User: The target is the DNA-binding transcriptional regulator YiaG from Rhodocyclus tenuis, possibly just one domain of it.

Target sequence: MKSINAKTVSGADALALRREKKLNQAQFWGPIGVTQSGGSRYENGRNLPKPIRLLLAIAHGSEADSKKAVAQIRGEAS

Starting minibinder: MNEEDLSPEAREIYRKLDGLFGVQKKEMKEEWKENPELLKNPERHLKEFVRLTRKTKERAVRLVLKEEEEEARR

Predicted starting complex, target first:
């Protein structure tokens, strides 16, 4: 039941959350649009780019985590 | 999800997420070039990608619509 902060969440945090939810890598990373192999690399120490951190919060976070991540996406000019 | 039912803000977040997932889809196809056995059923992999990423896009849209409803009441 850990919160996900899109500014600080790491691959190690994602691994711990995946194990807590008892999901395999394809189940966990699929909603984020990341392949099983890509997820394994993140869990083994590859840095999470900001877009992936935001998607983690939306896909697997609490409602509060998701709202903050969505607000960050909306606040970015592009 | 019907675009007609979305506010301009909700439609924008949906499109922004769609763009992010487009990048991820391209990277998935690059992996297929390195692992040709994944090409045995490419439509299945694409269908699963769309199915799974849609859940995330819809969650974000629902959050925006919920916030708009809360603002309208206050």
């Amino acid at each position: 039941m850990k919160s996900i902060n899109a500014k600080t969440v790491s691959g190690a945090d994602a691994l711990a959350l995946r194990r807590e939810k008892k999901l395999n890598q394809a189940q966990f990373w699929g909603p984020i649009g990341v392949t099983q192999s890509g997820g394994s690399r993140y869990e083994n120490g590859r840095n999470l780019p900001k877009p992936i951190r935001l998607l983690l919060a939306i896909a697997h976070g609490s409602e509060a985590d998701s709202k903050k991540a969505v607000a960050q996406i909306r606040g970015e000019a592009s | 999800m019907n675009e007609e039912d979305l506010s301009p803000e909700a439609r924008e977040i949906y499109r922004k997420l769609d763009g992010l997932f487009g990048v991820q889809k391209k990277e998935m196809k690059e992996e297929w070039k390195e692992n040709p056995e994944l090409l045995k059923n490419p439509e299945r992999h694409l269908k699963e990608f769309v199915r799974l990423t849609r859940k995330t896009k819809e969650r974000a849209v629902r959050l925006v619509l919920k916030e708009e409803e809360e603002e309208a009441r206050r």

Reply: All structures and binding outcomes here are computed predictions, not measurements.

User: Which way does affinity move with the binder replacements I13F, P42K, L52S and L63I?

Reply: Upward, by prediction, so this mutant becomes the reference, the design to build on and compare against. In helix 1, F13 keeps isoleucine's packing on target V70 and I73, and its larger ring also reaches R74. In helix 2, I63 stays on target S66 but trades E63 for K67 and V70. S52 retains target G30 and gives up P31, while position 42 has no lasting contact either way. Better nonpolar coverage around target V70 may explain the gain, though no replacement is isolated.

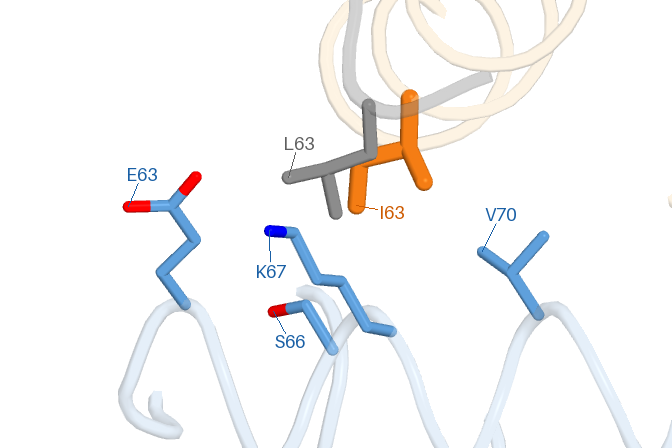
L63I beside target E63, S66, K67 and V70, with the old side chain gray, the new one orange and target residues blue. These views use one predicted model apiece and draw its polar contacts as dashes; a bond that most other predictions lack is treated as absent in the text.

User: E67L with E68L: keep or toss?

Reply: Keep; predicted binding improves, and this is the new reference. Late in helix 2, E67 loses its salt bridge to target R74. L67 only grazes target K67, V70 and R74, and L68 brushes R74, where E68 had no stable contact. Binder E71 takes over the salt bridge and binder V64 settles against target V70, so the pair seems to add nonpolar contact without sacrificing charge pairing.

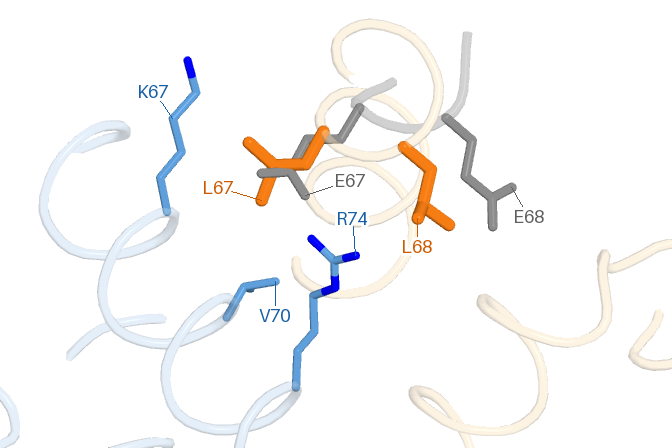
E67L and E68L with target K67, V70 and R74.

User: Does the mutant with F21Y, T56V, I63Y and E71K bind more tightly or more loosely than the reference?

Reply: Far more loosely, as modelled, so the reference stands. V56 still packs on target I58 and A59 but lacks the hydroxyl that bonded to the P31 backbone. K71 cannot pair with the like-charged target R74, and Y63 loses target K67 and V70. Y21 gains a hydrogen bond to the target P31 backbone, apparently too little compensation.

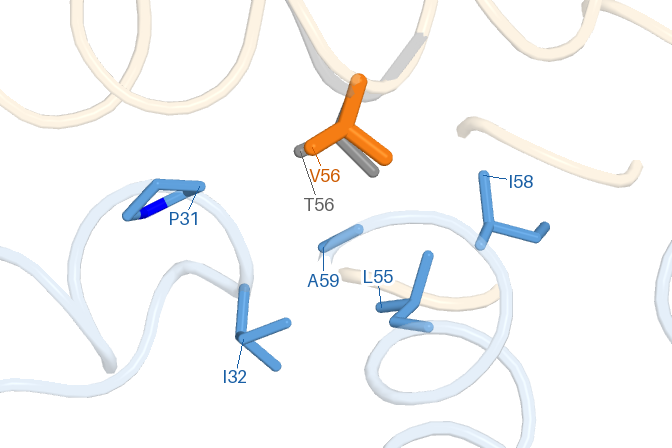
T56V with target P31, I32, L55, I58 and A59.

User: Suppose K55P and K66R go in. What happens to binding?

Reply: Predicted binding decreases sharply, with no reliable placement of the binder. K55 had no persistent contact, but proline there probably disrupts helix 2. K66 paired with target E63, and arginine keeps that charge, making proline the likelier cause.

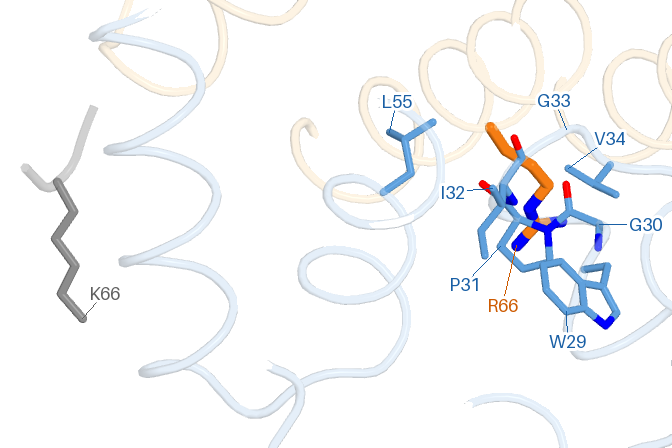
K66R, overlaid on the reference pose, with target W29 through V34 and L55.

User: Where does affinity go with A60V and A72K?

Reply: Steeply downward in the prediction. V60 touches target I58 as alanine did, but its helix 2 neighbors suffer: T56 loses its packing on target I58 and A59, and V64 loses target V70. The branched side chain may prop the helix away. Position 72 holds no contact in either form.

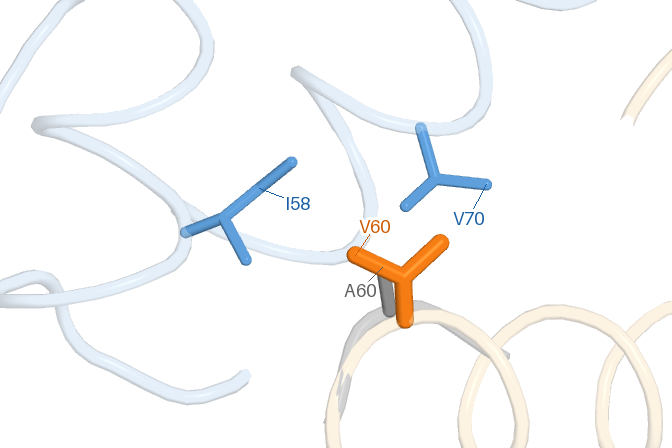
A60V with target I58 and V70.

User: Keep or toss F13L with E27G?

Reply: Toss; modelled binding is much worse, and the pose is uncertain. The mutant removes the ring lying on target V70, I73 and R74, along with binder E27's salt bridge to target R46. Glycine may also loosen helix 1.

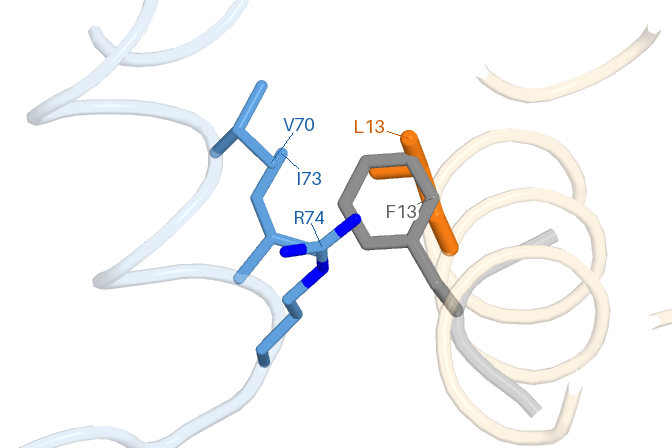
F13L with target V70, I73 and R74.

User: Is binding tighter or looser with K16R, V23A, S52H and E71L?

Reply: Much looser, by prediction, with no dependable complex to inspect. In the reference, K16 lies on target I73 and bonds to the R74 and E76 backbones, V23 skims target Y42, and S52 skims target G30 and P31. Leucine cannot maintain E71's salt bridge to target R74, but each replacement's share of the loss is unclear.

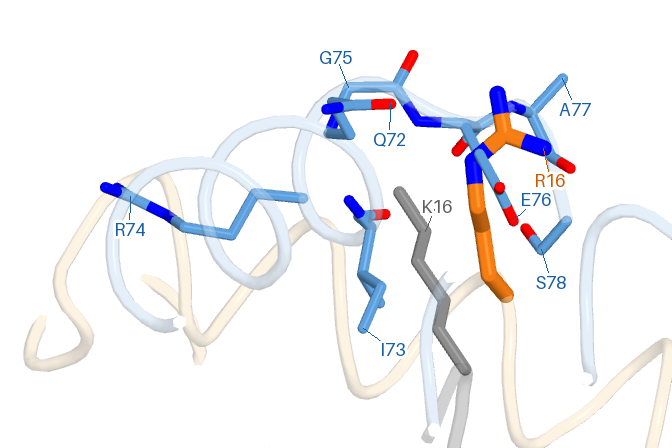
K16R, overlaid on the reference pose, with target Q72 through S78.

User: What happens on introducing F13L, L17M, T53L and A60L?

Reply: Computed binding decreases greatly, and the binder shifts. L13 keeps phenylalanine's partners, M17 firms up a faint contact with target I58, and L53 grazes only target G33, where threonine skimmed G30 through G33. L60 leaves target I58 for I32 and A59, while binder T56 again loses its packing on I58 and A59. That echo of A60V suggests crowding at position 60.

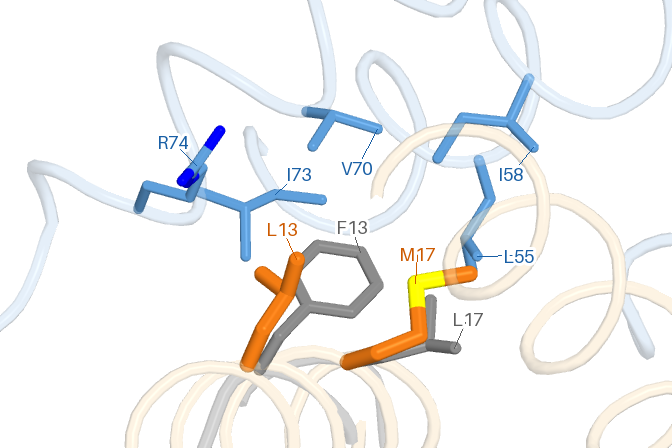
F13L and L17M with target L55, I58, V70, I73 and R74.

User: Which direction does affinity take with D18L, V23I, Q24M and V50E?

Reply: Upward, as predicted, and this mutant becomes the reference. In helix 1, M24 gives up glutamine's hydrogen bond to the target I32 backbone, keeps G33 and adds I52, a plausible match for its flexible, nonpolar chain. Position 23 moves its light touch from target Y42 to P51, and positions 18 and 50 remain without stable partners. Binder M28 and E31 now engage target T35, although the bridge to target R46 disappears. The credit belongs to the set.

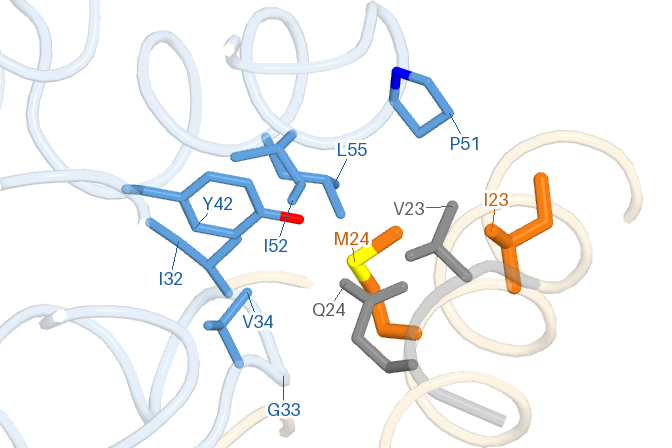
Q24M and V23I with target I32, G33, Y42, P51 and I52.

User: F13Y, T53I, A60I and L67D: keep or toss?

Reply: Toss; expected binding worsens greatly, and no trustworthy pose emerges. Y13 adds a hydroxyl to the ring that covered target V70 and I73, and D67 puts charge where leucine now rests on target K67 and V70. I53 enlarges a residue skimming target G30 through G33, and I60 adds bulk against target I58. Misplaced polarity and crowding could both contribute.

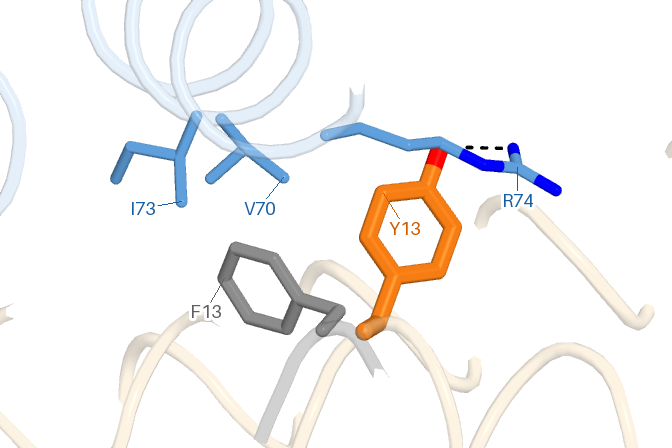
F13Y with target V70, I73 and R74.

User: Does the F13Q, R59L, L67Y and E71W mutant hold more tightly or more loosely?

Reply: Far more loosely in the prediction, which leaves its position unresolved. In helix 2 of the reference, R59 hydrogen-bonds to target S66 and the backbones of I58, G61 and S62, which a leucine side chain cannot do. The other replacements remove the ring at 13, enlarge the residue on target K67 and V70, and eliminate the acid facing target R74. Any of these might matter.

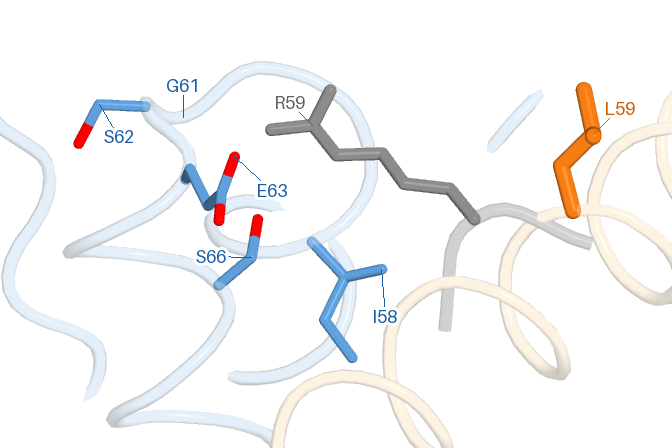
R59L, overlaid on the reference pose, with target I58, G61, S62, E63 and S66.

User: If M24Q, S52E, L67E and L68E go in, what does binding do?

Reply: It is predicted to decrease sharply. Q24 recovers its bond to the target I32 backbone, and E67 bridges to target R74 instead of packing on K67 and V70. E52 still touches target G30, E68 has no lasting partner, and binder M28 and E31 lose packing on target T35. The restored polar bonds seem not to repay the lost packing.

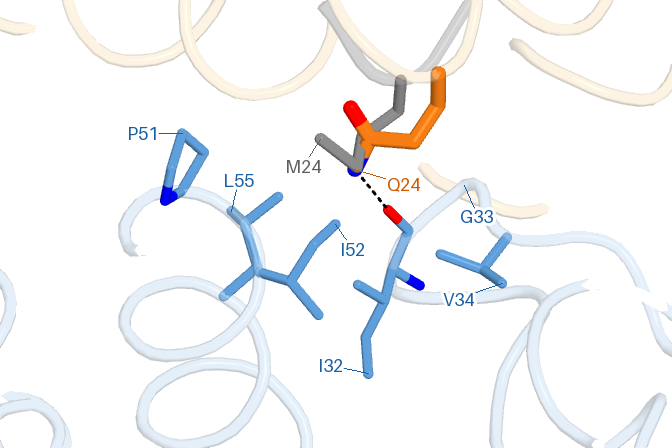
M24Q with target I32, G33, V34 and I52.

User: Which way does affinity move with M28L and R59M?

Reply: Far downward, as computed. M59 merely brushes target I58 and A59, making none of arginine's hydrogen bonds. In helix 1, L28 hardly reaches target T35, where methionine packed, and binder E31 loses its bonds to target T35 and S37. Both helices lose contacts, so either replacement could be responsible.

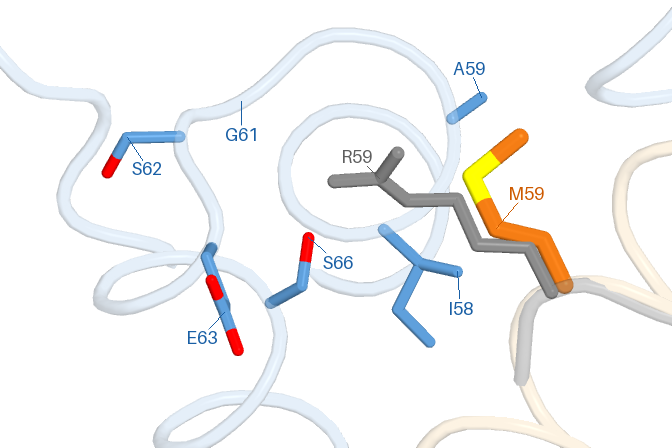
R59M with target I58, A59, G61, S62 and S66.

User: Is F21L with F49L one to keep or toss?

Reply: Toss; predicted binding is much worse. L21 in helix 1 keeps target L55 but loses I32, and neighboring binder L20 slips off L55. L49 in helix 2 still meets target G33, and binder E27 regains target R46. These modest changes do not fully explain the drop; perhaps the rings also brace the binder's helices.

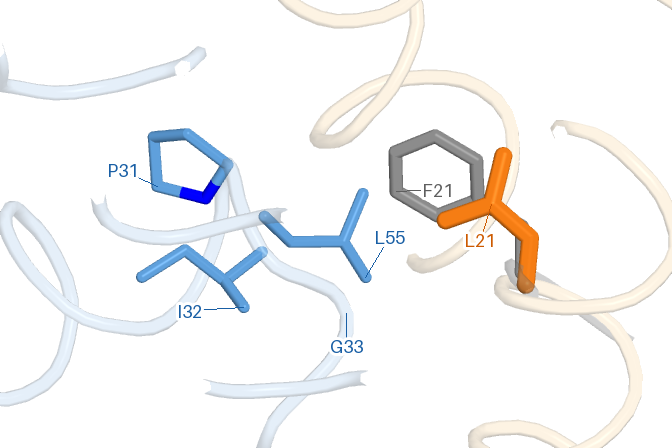
F21L with target P31, I32, G33 and L55.

User: Tighter or looser than the reference with S52P and R59Q?

Reply: Much looser, as modelled, with no convincing bound arrangement. Proline may distort helix 2 where serine touched target G30. Glutamine can form hydrogen bonds, but being shorter and uncharged, it probably cannot reproduce arginine's network around target G61.

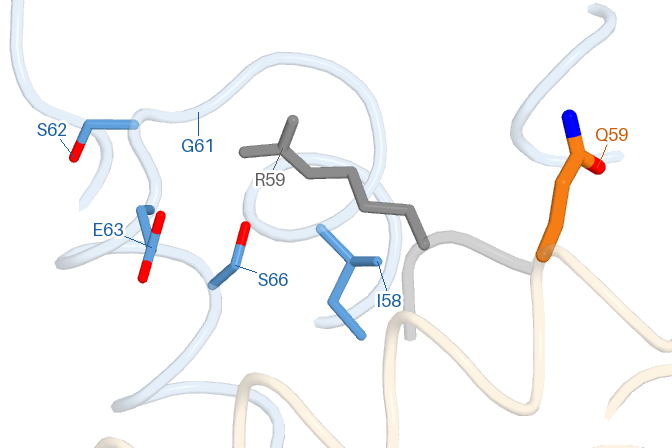
R59Q, overlaid on the reference pose, with target I58, G61, S62, E63 and S66.

User: What happens to binding with I63Y and E71Y?

Reply: It decreases greatly in the prediction. Neither tyrosine finds a stable partner, whereas I63 rested on target E63, S66, K67 and V70, and E71 paired with target R74. The earlier mutant carrying I63Y also replaced E71, so excess bulk and a missing salt bridge remain inseparable explanations.

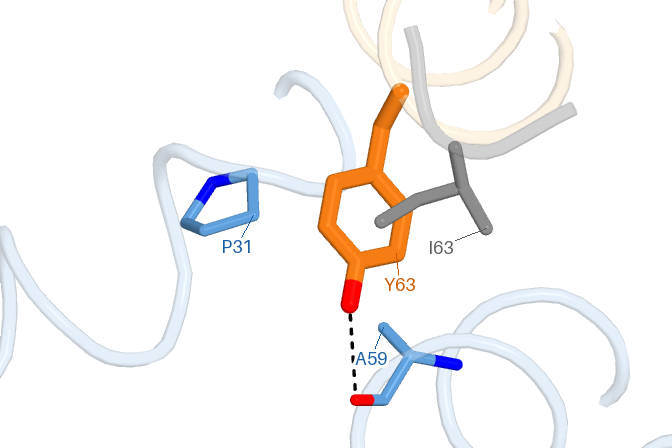
I63Y, with the old binder overlaid on the new pose, and target P31 and A59.

User: In which direction do L20E and R59D send affinity?

Reply: Far downward, by prediction, and the binder has no well-defined pose. E20 puts charge where helix 1 met the nonpolar target residues P51, L54, L55 and I73, probably a costly burial. D59 is short and acidic, unable to donate arginine's hydrogen bonds to the target backbone.

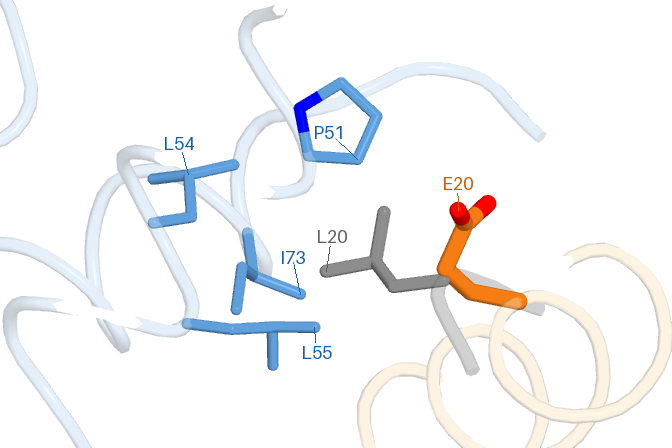
L20E, overlaid on the reference pose, with target P51, L54, L55 and I73.

User: Which design is best overall?

Reply: The one carrying I13F, P42K, L52S and L63I, then E67L and E68L, then D18L, V23I, Q24M and V50E. It is predicted to bind far better than the start, with a confidently modelled interface.

Final sequence: MNEEDLSPEAREFYRKLLGLFGIMKKEMKEEWKENPELLKNKERHLKEFERSTRKTKERAVRIVLKLLEEEARR

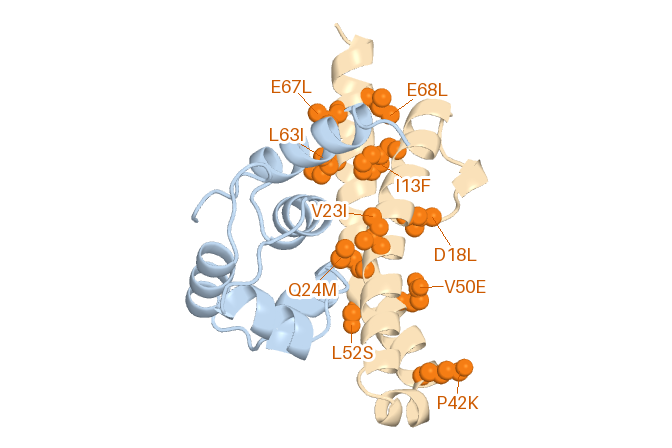
The final complex, with the target pale blue, the binder pale orange and side chains that differ from the start as orange spheres.

User: What does this target want from a binder?

Reply: The predictions favor nonpolar packing from both helices, though replacements came in groups, so individual preferences are inferred. Helix 1 supplies aromatic F13 for target V70 and I73, aliphatic L20 and aromatic F21 around target L55, and flexible M24 and M28 for target I52 and T35. Helix 2 supplies F49 at target G33, and aliphatic I63, V64 and L67 around target V70.

They also favor well-placed polar groups: T56's hydroxyl at the target P31 backbone, R59's long hydrogen-bond donor around target G61, and K16 at the target R74 and E76 backbones. Binder E31, K66, E70 and E71 complement the charges of target R41, E63, K67 and R74, respectively.

The predictions argue against enlarging binder A60, putting proline within helix 2, shrinking the interface phenylalanines, placing acids at 20 or 67 or tyrosine at 63, and giving up R59 or E71.